# Nanobody variants against a Cronobacter RHS repeat protein

The target is an RHS repeat domain-containing protein from Cronobacter, possibly a single domain of it.

Target sequence: MSATTWQYEYNARGDVVALTDPKGGVTRFEWNEQGDLVQQTDALNNTHRFWWNERGQLVRDEDCSGNQS

Starting nanobody, numbered sequentially along the chain: QVQLQESGGGLVQAGGSLRLSCAASERTLSRLSVGWFRQAPGREREFLAQISWSDGSTYYAESVKDRTTISRDNAKNTVYLEMNNLNADDTGIYFCAATYAVGVTPEKLYLYWGQGTQVTVSS

The two are predicted to dock like this:
Amino acid sequence: MSATTWQYEYNARGDVVALTDPKGGVTRFEWNEQGDLVQQTDALNNTHRFWWNERGQLVRDEDCSGNQS
Amino acid sequence: QVQLQESGGGLVQAGGSLRLSCAASERTLSRLSVGWFRQAPGREREFLAQISWSDGSTYYAESVKDRTTISRDNAKNTVYLEMNNLNADDTGIYFCAATYAVGVTPEKLYLYWGQGTQVTVSS
């Protein structure tokens, strides 16, 4: 029986863009050109967005309902 | 916005236990997971454990899961790490950090970091 396994996908810069849990749920991540996380979408398609100031500090985050269409 | 402060480090005898605390600012932790990392001298920082603040789910690195417990106290906005049966390889700086991701999460996804607390294991 396979053990608990986490899987990761990376973009060319080495930032993680997808995380797959052992049950197959996938969380996805988007990054800006400065390397800051700007969006996370969980396996239920709920999004979480992030805004950063010039000092690299998180100044706003928002939960959104899933984008089901 | 979230500020984290570790405490509970210091000198510990081999075979003993550590119990670390990670106190968070009064900002909302309900959407965050808190993890613990450590860094031994000359080595890369290593993930130890994570707890999801919202539902209390816990996740552990395989190398330490048999002797490590992560827990939380929502009323105090504090996460605890307990590790038993310590040896010299456990010496290092221990950090708590927070992320919006859940599970065994790559270090780069942790957005807020504490300053670290030194743990030294002696014979």

All structures and binding outcomes here are predicted by computation, not measured.

(1) The first variant is p.Val104Ile + p.Leu109Pro, both in CDR3. Val104 rests against target Trp6 and forms a backbone hydrogen bond with Tyr8, while Leu109 contacts target Val16, Phe29 and Trp31. The predicted interaction is weaker than that of the parent sequence, meaning the best design so far, which is retained. No reliable pose emerges. Proline may distort the loop and shorten its reach toward the hydrophobic patch, although the two mutations are not separated.

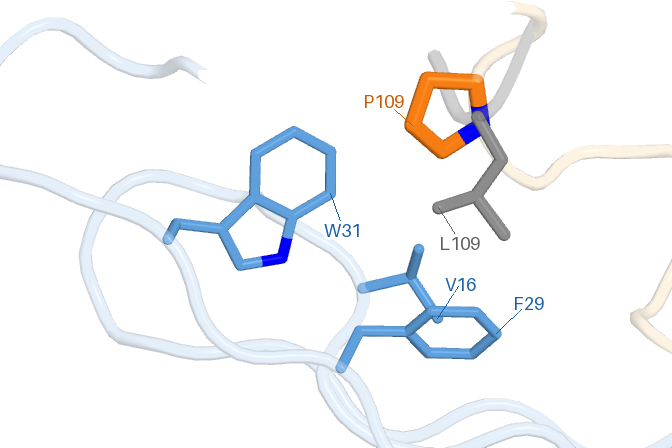
p.Leu109Pro overlaid on the parent pose near Val16, Phe29 and Trp31, with the old side chain gray, the new one orange and target residues blue. These views use one predicted model apiece and draw its polar contacts as dashes; the text counts only contacts that most of the models share.

(2) In p.Tyr100His + p.Val104Leu + p.Lys108Arg, Val104 changes along with two other CDR3 residues. Tyr100 lies against target His48 and Phe50, hydrogen-bonds to Asp61 and makes a backbone hydrogen bond with Gln40. Lys108 forms a salt bridge with target Asp15. This form is predicted to perform worse than the parent sequence and is dropped. The mutations are chemically modest, and without a dependable pose the contacts cannot explain the loss.

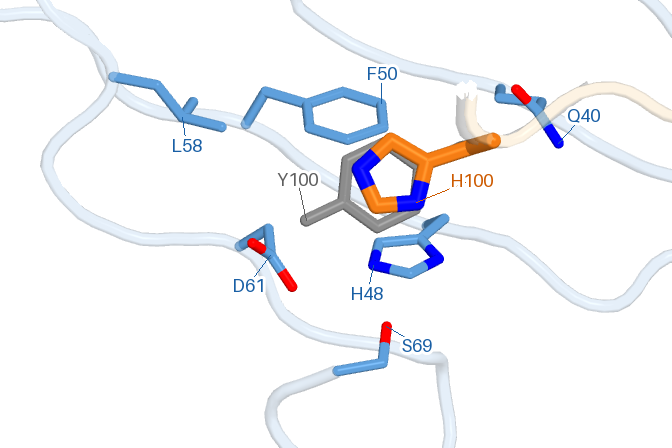
p.Tyr100His with target Gln40, His48, Phe50 and Asp61.

(3) The variant p.Tyr59Trp + p.Tyr100Val + p.Leu111Tyr alters the CDR2 contact with target Trp6, the ring beside target His48 and Phe50, and a CDR3 leucine nestled against target Leu37, Phe50 and Trp52. The combination likely disfavors complex formation, and the parent sequence stands. Its placement is uncertain. Valine cannot supply a side-chain hydrogen bond to target Asp61, and either enlarged residue could crowd its site.

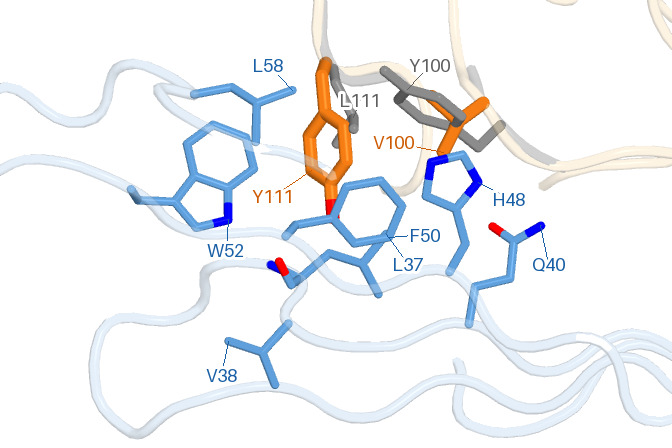
p.Tyr100Val + p.Leu111Tyr overlaid on the parent pose near target Leu37, His48, Phe50 and Trp52.

(4) Next is p.Pro106Ser + p.Leu109His + p.Tyr112Trp, all in CDR3. Pro106 touches target Tyr8 and Val16, Leu109 covers the patch around target Phe29, and Tyr112 meets target Leu58. Introducing these mutations brings a predicted decline in binding, so none is kept. The complex is not modelled with confidence. Serine and histidine plausibly suit these nonpolar surfaces less well than the residues they replace.

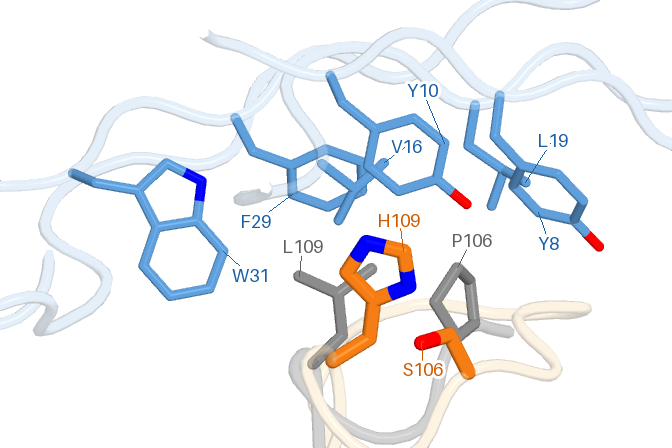
p.Leu109His + p.Pro106Ser overlaid on the parent pose near target Tyr8, Val16, Phe29 and Trp31.

(5) The pair p.Tyr100His + p.Lys108Arg changes the residues that bond to target Asp61 and Asp15, respectively. The resulting nanobody is predicted to be a looser binder than the parent sequence and is set aside. Again, no trustworthy pose is available. Leaving Val104 intact does not rescue variant 2, so the leucine there cannot be the sole cause of that result.

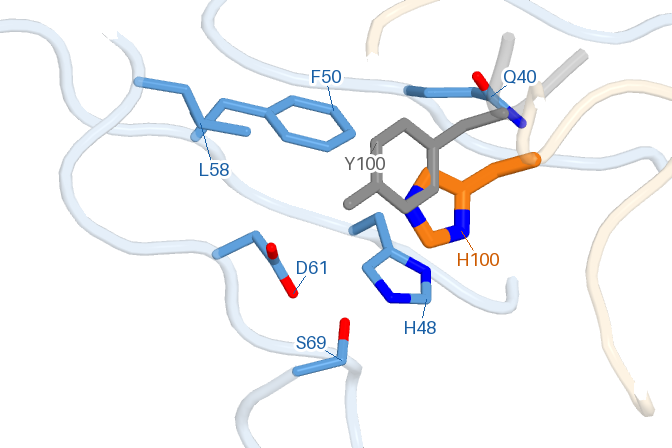
p.Tyr100His with target Gln40, His48, Phe50, Leu58 and Asp61.

(6) The pair p.Tyr100His + p.Val104Leu changes the residues beside target Phe50 and Trp6, leaving Lys108 in place. Carrying it, the binder forms a weaker predicted interaction than the parent sequence, which remains. The binding geometry is unresolved. His100 is common to variants 2, 5 and 6, but it never appears alone, and all three share the rest of the starting sequence.

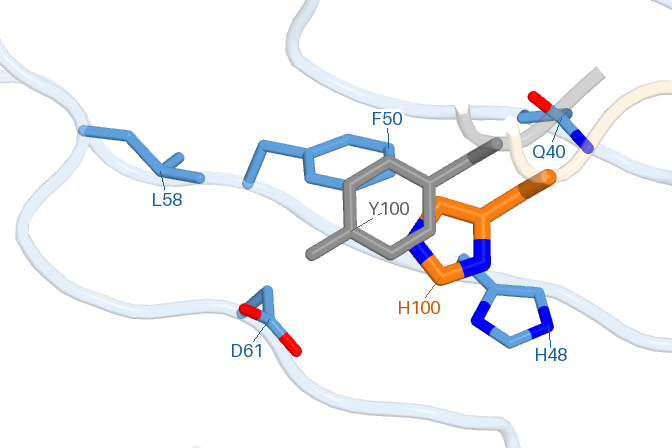
p.Tyr100His beside target Gln40, His48, Phe50 and Asp61.

(7) In p.Arg31Ile + p.Val102Gly + p.Leu109Phe, the replaced residues are a CDR1 arginine salt-bridged to target Asp63, a CDR3 valine grazing target Trp6 and Leu19, and the leucine on the target Phe29 patch. This form performs worse than the parent sequence in the prediction and is discarded. No convincing pose results. Glycine may loosen the loop, or phenylalanine may be too bulky for the patch.

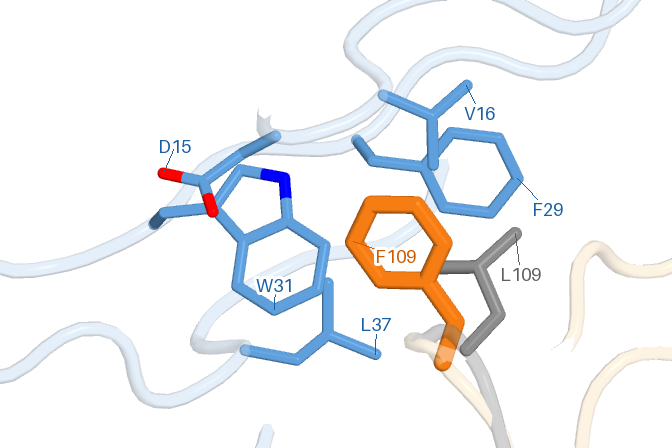
p.Leu109Phe overlaid on the parent pose near target Val16, Phe29, Trp31 and Leu37.

(8) The variant p.Tyr100Gln + p.Leu111Tyr replaces two residues that both contact target Phe50. It likely disfavors complex formation and is not carried forward. The model offers no secure placement. Glutamine can still form hydrogen bonds but has no ring to lay against target His48 and Phe50, while Tyr111, as in variant 3, may fit poorly beside target Leu37 and Trp52.

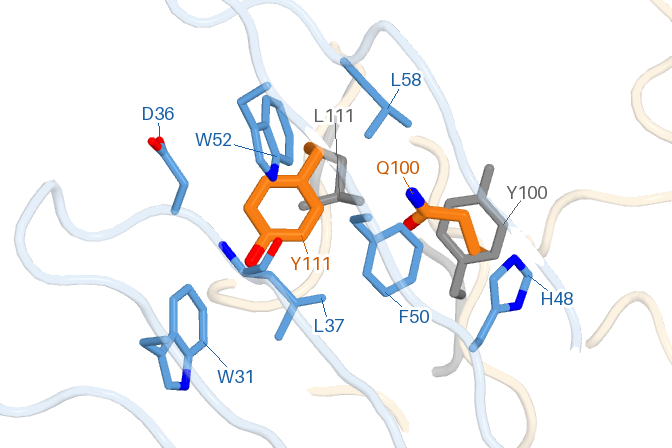
p.Tyr100Gln + p.Leu111Tyr overlaid on the parent pose near target Leu37, His48, Phe50 and Trp52.

(9) With p.Ala101Val + p.Gly103Ala, two small CDR3 residues grow. Ala101 sits against target Phe29, and Gly103 only brushes target Trp6. The result is a predicted decline in binding, and the parent sequence is unchanged. The pose is unreliable. Alanine might restrict a backbone turn that glycine allows, or valine might not suit its surroundings.

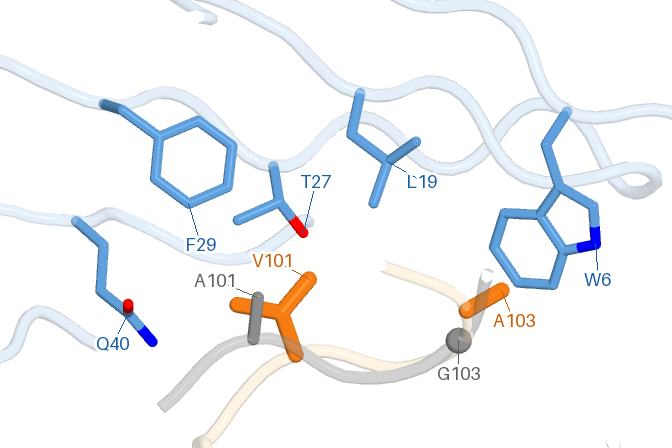
p.Ala101Val + p.Gly103Ala with target Trp6, Leu19, Phe29 and Gln40.

(10) The variant p.Arg31Ser + p.Lys108Arg changes the residues that form salt bridges with target Asp63 and Asp15. The resulting nanobody is predicted to be a far tighter binder and becomes the parent sequence. Ser31 gives up the salt bridge and makes only glancing contact with target His48. Arg108 keeps its bridge to target Asp15, lies against Trp31 and hydrogen-bonds to the Gly35 backbone. Its flat guanidinium group appears well suited to a site combining an acid, an aromatic ring and a backbone acceptor. However, Arg108 is also present in variants 2 and 5, so it does not guarantee a gain, and the change at binder position 31 may matter too.

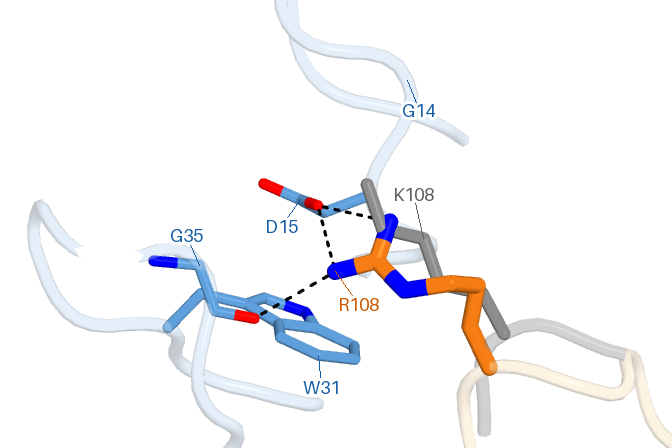
p.Lys108Arg with target Gly14, Asp15, Trp31 and Gly35.

(11) The pair p.Tyr100His + p.Val104Leu is now applied alongside Ser31 and Arg108. Here Tyr100 contacts target Gln40, His48, Phe50 and Asp61, and Val104 contacts target Trp6 and Tyr8. The predicted interaction is stronger than that of the parent sequence, and both mutations are adopted. His100 preserves the tyrosine's contacts and adds a hydrogen bond to target His48, as a small polar ring can. Leu104 preserves the valine's contacts, and Leu109 now also reaches target Leu37.

The same pair fares worse in variant 6, so its value depends on context. Notably, variant 2 differs from this design only in having Arg31. Serine is therefore favored over arginine in this background, perhaps because the long side chain constrains how the nanobody settles, despite its salt bridge.

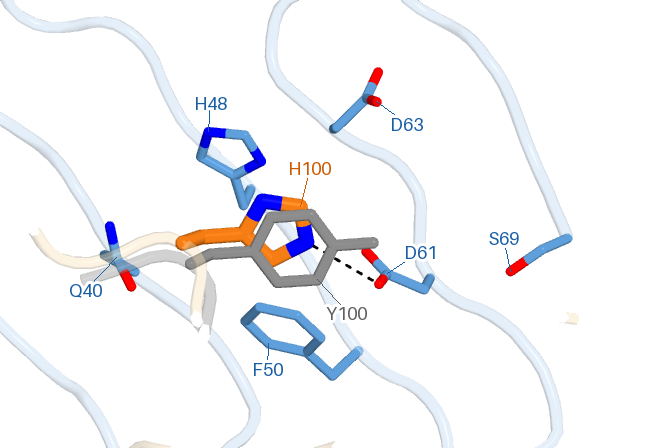
p.Tyr100His with target Gln40, His48, Phe50, Asp61 and Asp63.

(12) In p.Ser31Met + p.His100Trp + p.Leu111Phe, three side chains are enlarged. Ser31 skims target His48, His100 bonds to target Gln40, His48 and Asp61, and Leu111 contacts target Leu37, Phe50, Trp52 and Leu58. This form is predicted to perform far worse than the parent sequence, which is kept. No pose can be assigned confidently. Crowding around target His48 and Phe50 is a plausible cause.

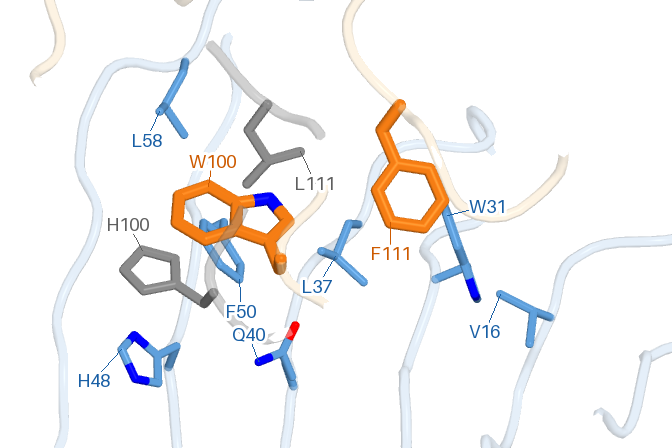
p.His100Trp + p.Leu111Phe with target Leu37, Gln40, His48, Phe50 and Leu58.

(13) The variant p.Pro106Arg + p.Leu111Gln + p.Tyr112Phe alters the proline on target Tyr8 and Val16, the leucine by target Trp52, and a tyrosine that in this parent both touches target Leu58 and hydrogen-bonds to Asp61. It likely disfavors complex formation strongly and is dropped. Its pose is indeterminate. Charged or polar groups on nonpolar patches, and loss of the tyrosine hydroxyl, could each contribute.

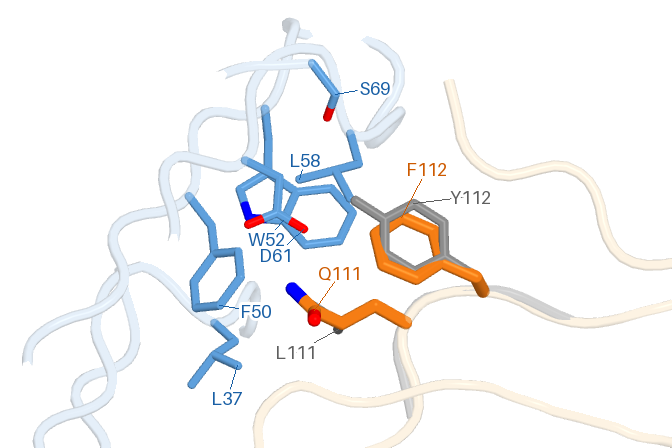
p.Leu111Gln + p.Tyr112Phe overlaid on the parent pose near target Leu37, Phe50, Trp52, Leu58 and Asp61.

(14) Next is p.Leu29Ser + p.Leu104Thr + p.Pro106Val. Leu29, in CDR1, has no stable target contact, whereas Leu104 engages target Trp6 and Tyr8, and Pro106 target Tyr8 and Val16. These mutations bring a large predicted decline in binding and are not kept. Ser29 just reaches target Ser69. Thr104 loses the Trp6 contact and the backbone hydrogen bond, merely grazing target Tyr8 and Leu19, and Val106 retains only Tyr8. This part of CDR3 appears to lose its close fit.

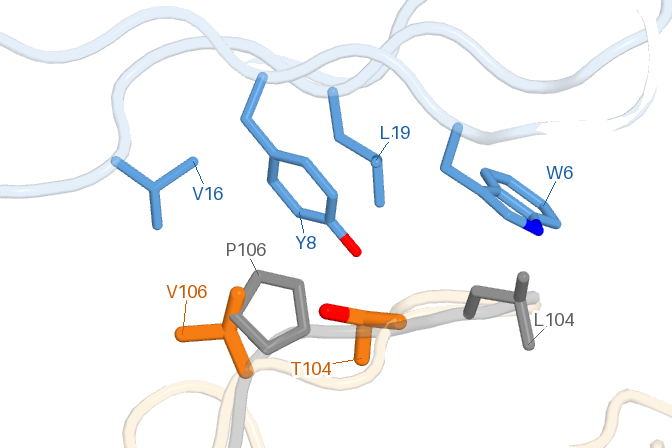
p.Pro106Val + p.Leu104Thr with target Trp6, Tyr8, Val16 and Leu19.

(15) The pair p.Tyr59Ile + p.Leu104Gly replaces two residues that lean on target Trp6. The resulting nanobody is expected to bind far more loosely than the parent sequence, which stays. The prediction does not settle on a pose. Removing both an aromatic ring and the leucine side chain probably leaves the target tryptophan poorly covered.

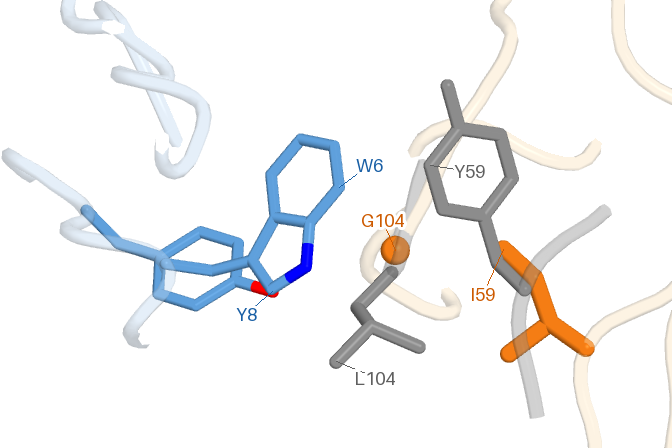
p.Leu104Gly + p.Tyr59Ile with target Trp6 and Tyr8.

(16) In p.Leu104Trp + p.Thr105Ile, the leucine beside target Trp6 changes together with a CDR3 threonine that lightly touches target Leu19. The predicted interaction is far weaker than that of the parent sequence, and the variant is discarded. No credible pose is obtained. Tryptophan may be too large to let the backbone approach target Tyr8, though Ile105 could also contribute.

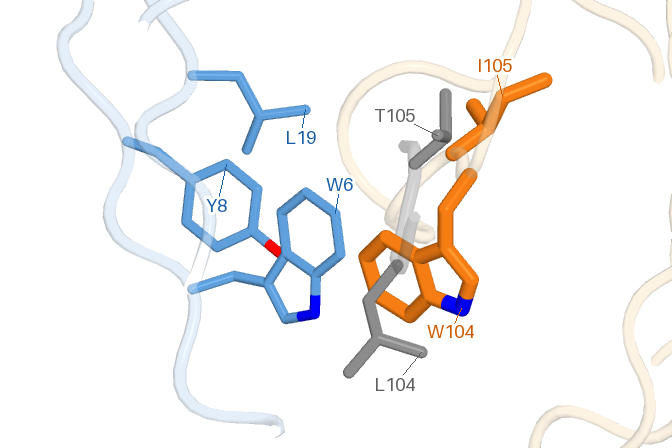
p.Leu104Trp + p.Thr105Ile with target Trp6, Tyr8 and Leu19.

(17) The variant p.Leu29Lys + p.Tyr59Phe + p.Ala101Thr touches all three CDRs. Leu29 lacks a consistent partner, Tyr59 contacts target Trp6, and Ala101 contacts target Phe29. This form is predicted to perform better than the parent sequence and replaces it. Lys29 hydrogen-bonds to the backbone of target Asp61. Phe59 keeps the Trp6 contact, suggesting that the ring suffices. Thr101 trades the Phe29 contact for a hydrogen bond to target Gln40, which the similarly shaped valine of variant 9 cannot make with its side chain. The new bonds may explain the gain, but no mutation is isolated.

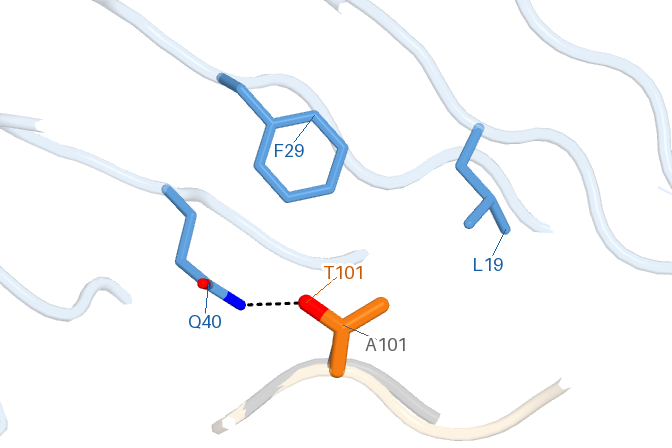
p.Ala101Thr with target Leu19, Phe29 and Gln40.

(18) With p.Phe59Met + p.Gly103Gln + p.Leu104Tyr, the changes cluster around target Trp6, which Phe59 and Leu104 contact closely and Gly103 marginally. The combination likely disfavors complex formation by a wide margin, so the parent sequence is retained. The pose is uncertain. Losing the ring at 59 while adding bulk at 103 and 104 may disrupt the fit.

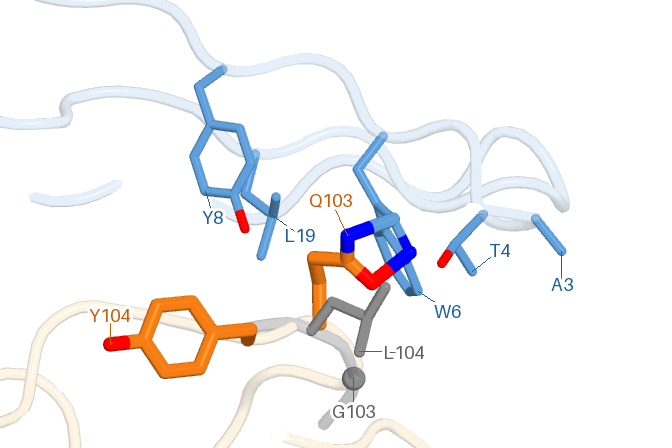
p.Leu104Tyr + p.Gly103Gln with target Trp6, Tyr8 and Leu19.

(19) The variant p.His100Phe + p.Leu104Gln + p.Pro106Met replaces the histidine bonded to target Asp61 and the residues lying along target Trp6, Tyr8 and Val16. It gives a large predicted decline in binding and is not adopted. No dependable structure results. Phenylalanine cannot hydrogen-bond to target Asp61, glutamine brings polarity to Trp6, and methionine lacks proline's rigidity, so any of them may be responsible.

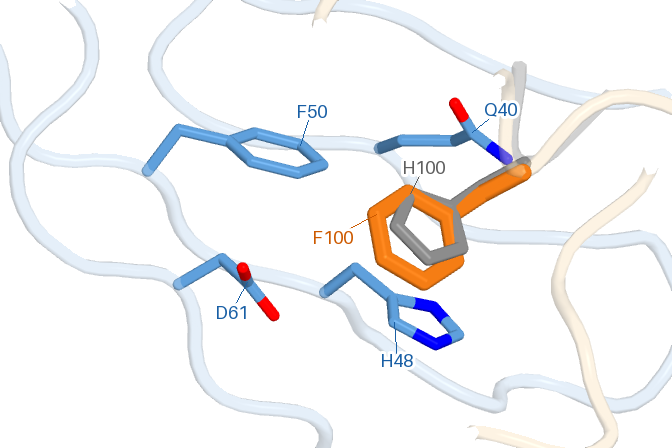
p.His100Phe with target Gln40, His48, Phe50 and Asp61.

The best design overall is variant 17, which carries p.Leu29Lys + p.Arg31Ser + p.Tyr59Phe + p.Tyr100His + p.Ala101Thr + p.Val104Leu + p.Lys108Arg. It is predicted to bind far better than the starting nanobody, and its interface is modelled with moderate confidence.

Final sequence: QVQLQESGGGLVQAGGSLRLSCAASERTKSSLSVGWFRQAPGREREFLAQISWSDGSTFYAESVKDRTTISRDNAKNTVYLEMNNLNADDTGIYFCAATHTVGLTPERLYLYWGQGTQVTVSS

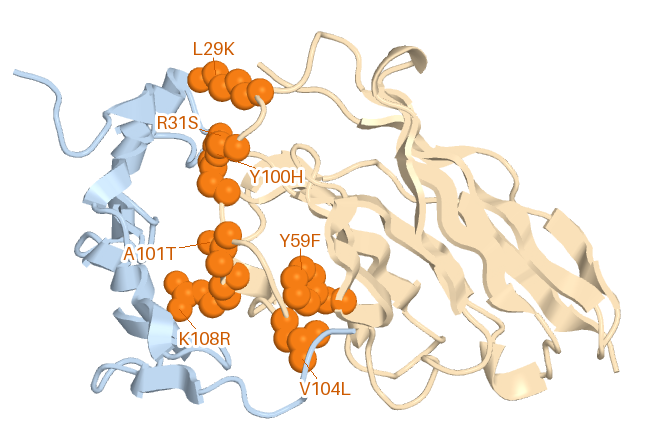
The final complex, with the target pale blue, the binder pale orange and side chains that differ from the start as orange spheres.

The predictions favor a CDR3 that covers the target's exposed strands with moderately sized nonpolar side chains. Binder Leu104 lies on target Trp6, assisted by the Phe59 ring, and its backbone bonds to target Tyr8. Pro106 covers target Tyr8 and Val16, Leu109 covers target Val16, Phe29, Trp31 and Leu37, and Leu111 covers target Leu37, Phe50, Trp52 and Leu58.

Around these contacts, the favored residues make specific polar bonds. These are a hydrogen-bonding ring at binder position 100 and Tyr112 for target Asp61, Thr101 for target Gln40, and Arg108 for target Asp15 and the Gly35 backbone. Binder Gln1 and Lys29 bond to the target backbone at Leu58, Val59 and Asp61. At binder position 31, serine is preferred to arginine, at least alongside His100, Leu104 and Arg108.

The predictions discourage aromatic or polar replacements at binder positions 104, 109 and 111, glycine at 104, replacement of Pro106 or Gly103, and loss of the hydrogen-bonding ring at 100. Because these changes occur only in combinations, mostly without reliable poses, they are trends rather than rules for single residues.